# Substitutions in a nanobody modelled against an AMMECR1 domain

The starting design is a 115-residue nanobody set against an AMMECR1 domain-containing protein from the yeast family Trichomonascaceae. All structures and effects on binding described here are computed, and none has been tested experimentally.

Target sequence: MAVVGISGYAVYAFDVLVAHLEGRAPVTLAQCLAAVPGSPPLTGKSPLFVTWNTIAKDGDASLRGCIGTFQEEELESGVASYSLTAALEDPRFRPIQKRELPHLECGVTILKNFESAANPMDWEIGVHGIKGVFTHRGRRTSATFLPDVAVEQGWDKETTLVYLADKANAHPDSTISLTRYQGEKSAIRYEEYLDILKQIDARE

Starting nanobody: QVQLQESGGGLVQAGGSLRLSCAASGSISSNAFWTWYRQAPGKQREWVATMSPDGDLQYASSVEGRFTLSRDNAKNTVYLQMNSLKPEDTAVYYCNLIQEGVAYWGQGTQVTVSS

A model of the two together, with the target as the first chain:
């Protein structure tokens, strides 16, 4: 299940972009986590994704950039790197410009709890992302769906697995090995980010 | 799961040539972007060249005319042909693949250009 709330990770990702566009150093992740009570503590390395959405005047969110990695990354450097990559180097979109900042929402998704599924149905829509490895005559392909995808598309499990196989370009006779995992998502809009940044600056 | 393996780095005299390879294992999308980056000691990572899914090629101004990006679809491999090498090209070169919003990185290959 992707739970959307505010945490210091999204504040930090937002400030990394703003600082880059302003030509200054960003505040630290530690400062952001301290300013947002209840933020998950820094621990180890994790896979992660950073998402930028544009929020229209009617409140509709549209994707503006989203890049991440399934490789484990140190959280501070990883969030910073993917904040900029998703904003400036997502090849599907033009680089984000400074004038767009007031209309942005930043999301950070940290992936955790990777487990082998006992069978292809052993996962929960709304809770798990899935990764399938498809094997046919020694050839392997793979694909993933993040936790939100089946919910956003309105798919049941069987439909999701069909599209996963298609995404992997899997042979129809392939066997599947499924991994399930969870994502912890936080998001923040520009106005809220500014309020928290002022609190961080007042404490210096 | 995609894994990238760079090769072809080494020591070369200024003015020489090297060809880097980046071989991918796993499923590669028809919408994948392939990028080479490089990082010299003490410097930030620098974009070098990108191949778009449609085959469009873009190069950093510092390498344009000297470096050529190409691919072999049968081998899921991209190449960076580096000609007229200069000492300032010395760096670890990283292969990057972005598909479906996921970035994959190789471990890097060292290129050293001596004068």
């Amino acid at each position: 299940m992707a739970v959307v709330g505010i945490s210091g990770y999204a504040v930090y990702a937002f400030d990394v972009l703003v600082a880059h566009l302003e030509g200054r150093a960003p505040v630290t992740l530690a400062q952001c986590l301290a300013a947002v009570p209840g933020s998950p503590p820094l621990t180890g390395k994790s896979p992660l994704f950073v998402t930028w959405n544009t929020i229209a005047k009617d409140g509709d969110a549209s994707l503006r950039g989203c890049i991440g990695t399934f490789q484990e990354e140190e959280l501070e450097s990883g969030v910073a790197s993917y904040s900029l990559t998703a904003a400036l180097e997502d090849p599907r979109f033009r680089p984000i410009q400074k004038r767009e900042l007031p209309h942005l929402e930043c999301g950070v998704t940290i992936l955790k709890n990777f487990e082998s599924a006992a069978n292809p149905m052993d996962w929960e829509i709304g809770v798990h992302g899935i990764k399938g490895v498809f094997t046919h005559r020694g050839r392997r392909t793979s694909a993933t769906f993040l936790p939100d995808v089946a919910v956003e598309q309105g798919w049941d499990k069987e439909t999701t697995l069909v599209y996963l196989a298609d995404k992997a370009n899997a042979h129809p006779d392939s066997t599947i090995s499924l991994t399930r995992y969870q994502g912890e998502k936080s998001a923040i809009r520009y106005e809220e980010y500014l309020d928290i940044l002022k609190q961080i600056d007042a404490r210096e | 799961q995609v894994q990238l393996q760079e090769s072809g780095g080494g020591l070369v005299q200024a003015g020489g040539s090297l060809r880097l390879s980046c071989a991918a294992s796993g499923s590669i999308s028809s919408n994948a972007f392939w990028t080479w980056y490089r990082q010299a000691p003490g410097k930030q990572r620098e974009w070098v060249a990108t191949m778009s899914p449609d085959g469009d090629l873009q190069y950093a101004s510092s390498v344009e005319g000297r470096f050529t990006l190409s691919r072999d679809n049968a081998k899921n491999t991209v190449y960076l042909q580096m000609n007229s090498l200069k000492p300032e090209d010395t760096a670890v070169y990283y292969c990057n693949l972005i598909q479906e919003g996921v970035a994959y990185w190789g471990q890097g290959t060292q290129v050293t250009v001596s004068s």

Residues are numbered sequentially along each chain, without an antibody numbering scheme. The binder's CDR3 lies along a target strand, where G101 and A103 form backbone hydrogen bonds with target G68. Binder V102 rests against target F49 and F70, I98 against I67 and P91, and E100 against K167. In CDR1, F33 also meets target P91, while S27 touches T141. From the framework, Y37 hydrogen-bonds to target E89, and Q1 to S142.

Each variant is made from, and compared with, the best design so far, called the parent sequence.

## 1. G101D

The binder is altered by G101D, and its predicted grip on the target tightens. The aspartate keeps glycine's backbone hydrogen bond to target G68, while its side chain contacts F49 and forms a salt bridge with R92. Binder F33 now meets R92 as well. Pairing an acid with this arginine probably explains the gain, and D101 is carried forward.

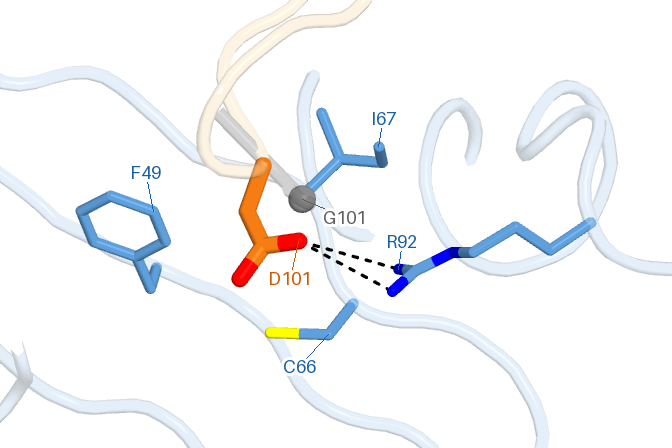
G101D beside target F49, C66, I67 and R92, with the old side chain gray, the new one orange and target residues blue. Only one of the repeated predictions is pictured each time, with dashes for its possible hydrogen bonds; some don't hold up in repeat predictions, and the text doesn't count them.

## 2. F33M + I98F

In the F33M + I98F variant, predicted binding is about as strong as in the parent sequence. Methionine covers target P91 and R92 as F33 did. F98 keeps the contacts with I67 and P91 and also reaches R92. These nonpolar replacements seem tolerated together, but neither is kept.

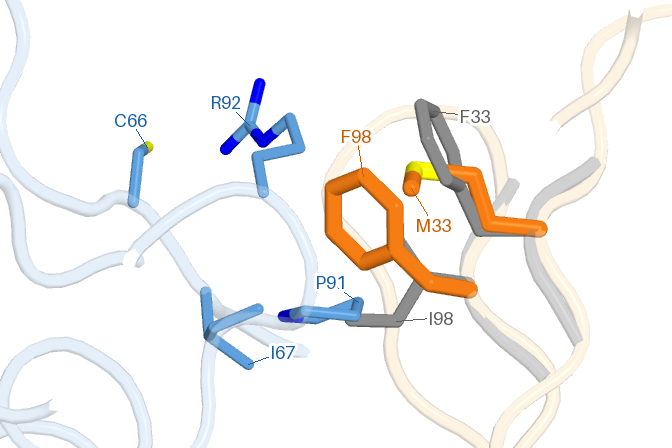
F33M + I98F near target C66, I67, P91 and R92, with the old binder superimposed on the new pose.

## 3. I98D + E100Q

For I98D + E100Q, the predicted verdict is a severely impaired binder. No reliable placement on the target emerges. Aspartate brings charge to where isoleucine met the nonpolar target residues I67 and P91. Glutamine removes the charge from position 100, which lay against target A143 and near K167. Either could be responsible, and both are discarded.

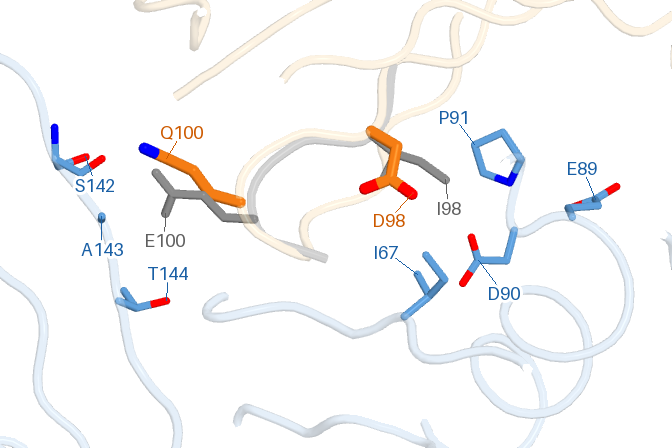
I98D + E100Q near target I67, E89, P91 and A143, with the variant superimposed on the earlier design's pose.

## 4. F33D + T50V

With F33D + T50V, the modelled grip loosens greatly. The complex has no dependable pose. Aspartate replaces the ring that covered target P91 and R92, whereas valine replaces a CDR2 threonine that only grazed P91. Losing the ring is the likelier cause, although the pair does not prove it. The parent sequence stands.

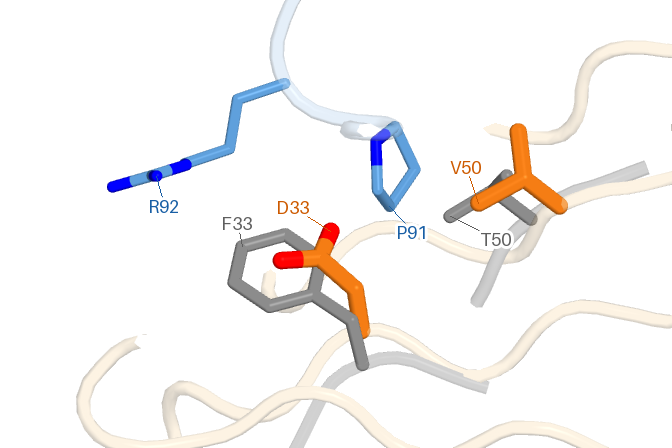
F33D + T50V beside target P91 and R92.

## 5. V102D

The V102D variant is expected to bind far more weakly than the parent sequence. Valine sat against target F49, T69 and F70, and with aspartate the binder finds no convincing position. A carboxylate is costly to withdraw from water, and the phenylalanine rings probably offer little in return. Valine stays.

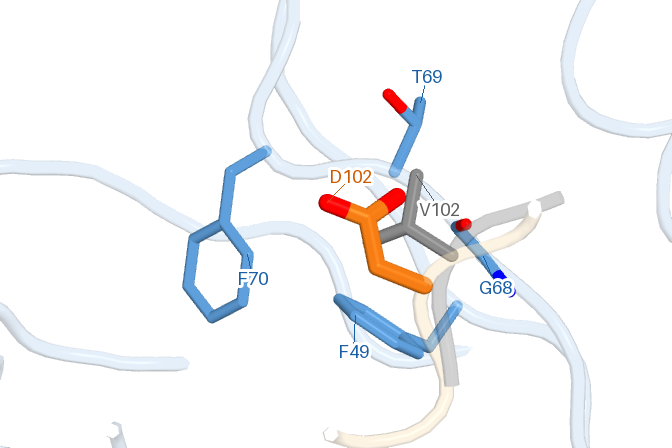
V102D beside target F49, G68, T69 and F70.

## 6. F33W + Q58E

F33W + Q58E yields an improved binder in the prediction. Tryptophan presents a broader ring to the same target residues, P91 and R92. In CDR2, Q58 had no lasting contact, but E58 forms a salt bridge with target R94. Either or both may help, and both enter the parent sequence.

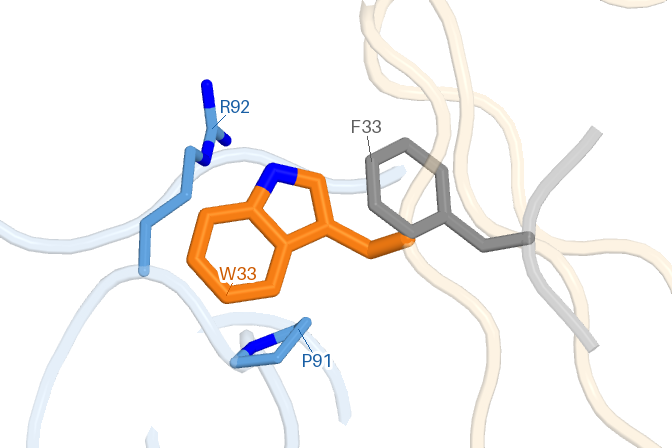
F33W beside target P91 and R92.

## 7. E100Y

Substitution E100Y sharply loosens the predicted grip. Glutamate lay against target K167 and formed a salt bridge with it, whereas the tyrosine variant has no well-defined pose. The lost charge, the added bulk or both may be to blame. E100 is retained.

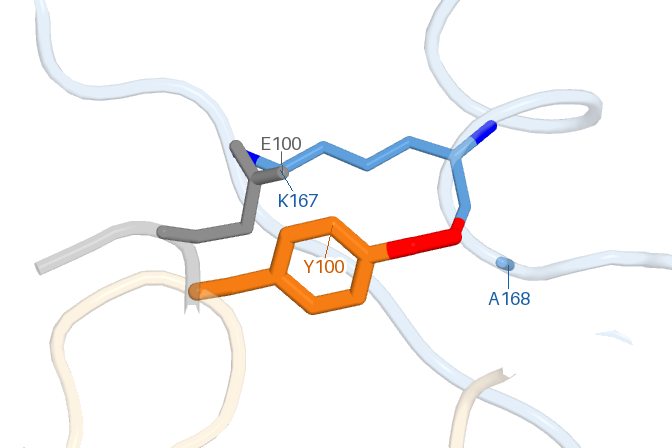
E100Y beside target K167 and A168.

## 8. W33Q + E58Q

In the W33Q + E58Q variant, computed binding is weaker than in the parent sequence. Q33 still meets target P91 and hydrogen-bonds to the E89 backbone, but leaves R92. Q58 gives up the salt bridge with R94.

The pose also shifts. Binder Y37 and R45 lose their respective contact and salt bridge with target E89, and binder D101 leaves F49 and pairs with K167. The new contacts apparently do not repay the losses, so W33 and E58 stay.

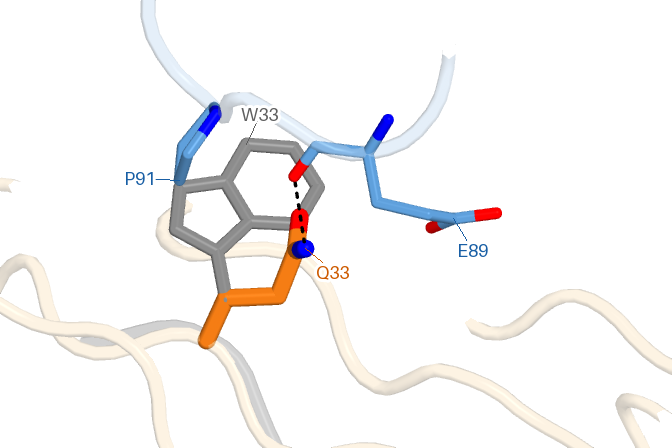
W33Q beside target E89 and P91, with the old binder superimposed on the new pose.

## 9. I98T

The predicted verdict on I98T is an improved binder. The smaller threonine keeps the contact with target P91 but loses I67, and binder A103 loses its backbone hydrogen bond to G68. These contacts do not explain the gain, though position 98 evidently need not be large or wholly nonpolar. T98 is carried forward.

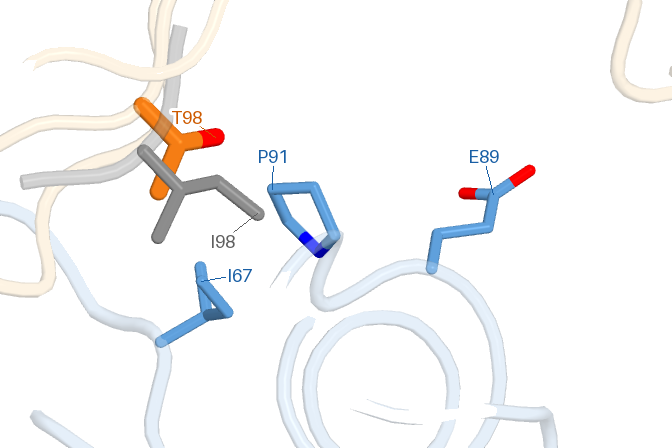
I98T beside target I67, E89 and P91.

## 10. S27R + V102A

When the binder is altered by S27R + V102A, its modelled grip becomes much looser. S27 had no persistent contact in the parent sequence, while arginine reaches target T141 and hydrogen-bonds to the S142 backbone. Alanine, however, loses valine's contacts with F49 and F70 and only brushes G68. The salt bridge from binder E100 to target K167 also disappears. Vacating the aromatic patch is a plausible cause, but it is not isolated here. Neither substitution is kept.

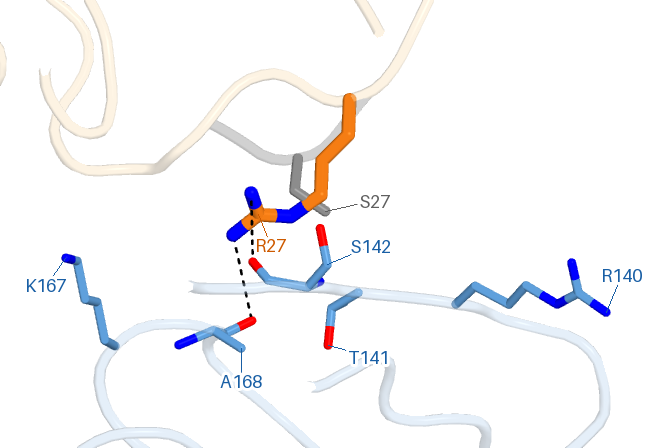
S27R beside target R140, T141, S142, K167 and A168.

## 11. T50I + D101E

The T50I + D101E variant is predicted to bind more strongly than the parent sequence. E101 preserves aspartate's contacts with target F49 and C66, the backbone bond to G68 and the salt bridge with R92. I50, like threonine, only skims P91, though it now skims R94 too, and binder W47 settles against R94. Longer side chains may fit these sites better, but their contributions cannot be separated. Both are adopted.

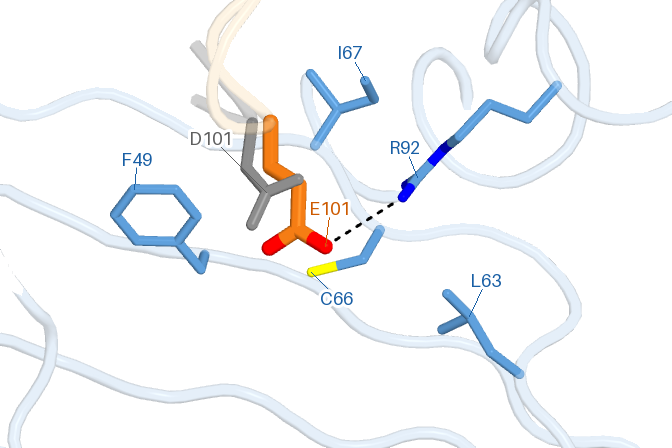
D101E beside target F49, L63, C66, I67 and R92.

## 12. E100G + V102L

For E100G + V102L, the prediction is a badly impaired binder. Its placement on the target becomes uncertain. Glycine removes the salt bridge with target K167 and may make CDR3 more flexible. Leucine remains nonpolar but branches farther from the backbone than valine, which could alter the fit against F49 and F70. Neither can be blamed alone, and both are dropped.

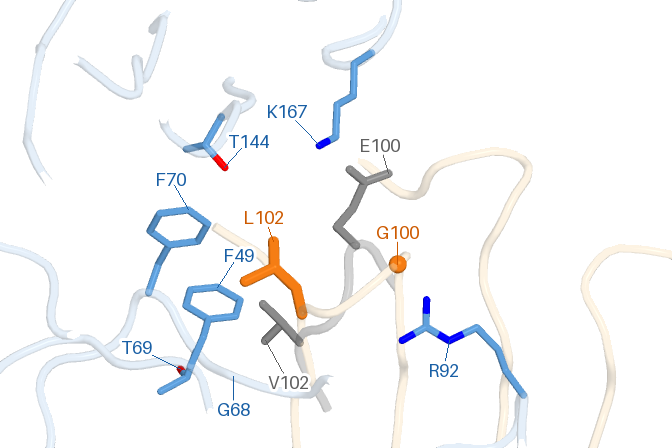
E100G + V102L near target F49, F70, R92 and K167.

## 13. E100Y + A103N

With E100Y + A103N, the expected grip weakens greatly. The model cannot position this variant reliably. Tyrosine again removes the acid facing target K167, while asparagine enlarges a residue that lay lightly against I67, G68 and T85. E100Y was already damaging alone in an earlier parent sequence, so little is learned about A103N. Neither is retained.

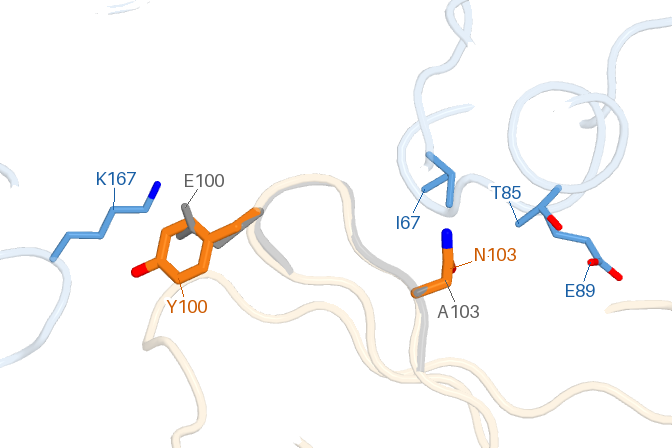
E100Y + A103N near target I67, T85, E89 and K167, with the variant superimposed on the earlier design's pose.

## 14. T35A + V102I

In the T35A + V102I variant, modelled binding is stronger than in the parent sequence. A35 in CDR1, like threonine, has only marginal contact with target P91. I102 keeps valine's branching and its contacts with F49 and F70, and extends to T69. Elsewhere, binder Q44 hydrogen-bonds to target H20, W47 reaches P95, and I50 closes on P91. The gain may reflect a snugger overall fit, and both substitutions are carried forward.

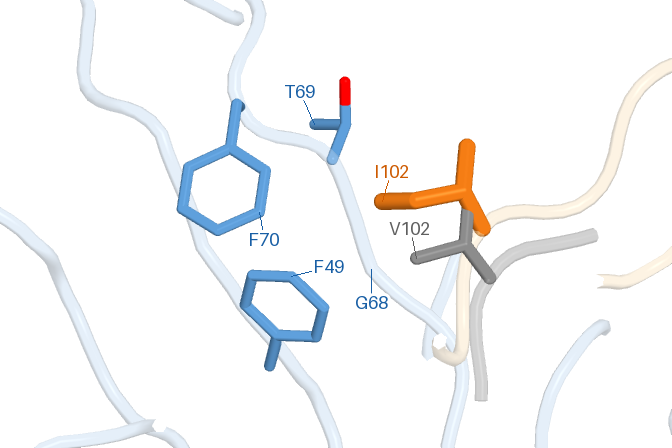
V102I beside target F49, G68, T69 and F70.

## 15. E100D

E100D gives a roughly equivalent binder in the prediction. Glutamate here lies against target A143 and K167. The shorter aspartate loses A143 but forms a salt bridge with K167, and binder S29 gains a hydrogen bond to that lysine's backbone. Either acid seems to serve, and the parent sequence is unchanged.

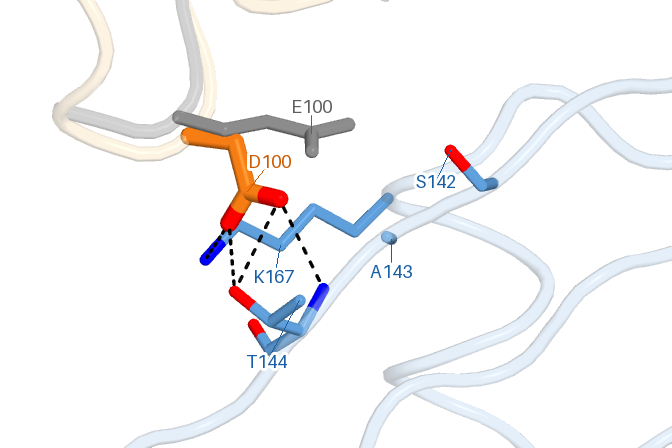
E100D beside target S142, A143, T144 and K167.

## The resulting design and what the target favors

The best design carries F33W + T35A + T50I + Q58E + I98T + G101E + V102I. It is predicted to bind far better than the starting nanobody, with a confidently modelled interface.

Best sequence: QVQLQESGGGLVQAGGSLRLSCAASGSISSNAWWAWYRQAPGKQREWVAIMSPDGDLEYASSVEGRFTLSRDNAKNTVYLQMNSLKPEDTAVYYCNLTQEEIAYWGQGTQVTVSS

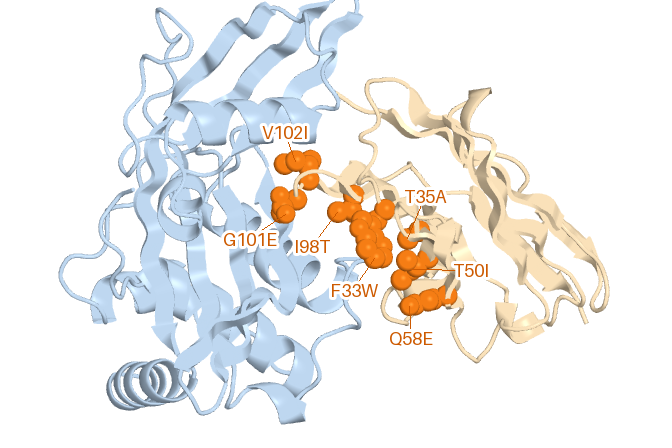
The whole final complex, with the target pale blue, the binder pale orange and side chains that differ from the start as orange spheres.

The predictions favor a CDR3 that pairs its backbone with target G68 and places an acid at binder position 101, facing R92. Position 100 also favors an acid, glutamate or aspartate, near target K167. Position 102 suits valine or isoleucine against F49 and F70, and threonine at 98 is preferred to isoleucine beside P91.

Along the target loop from P91 to P95, the models favor a large nonpolar side chain at binder position 33, with tryptophan in the best design, and glutamate at 58 opposite R94. Binder W47 and I50 add contact with this loop, while Y37, R45 and W105 surround target E89.

The clearest substitutions to avoid are aspartate at 102 and tyrosine at 100, each of which greatly weakens predicted binding alone. Aspartate at 33 or 98, glutamine at 33, glutamine or glycine at 100, and alanine or leucine at 102 also warrant caution, although each was tested only alongside another substitution.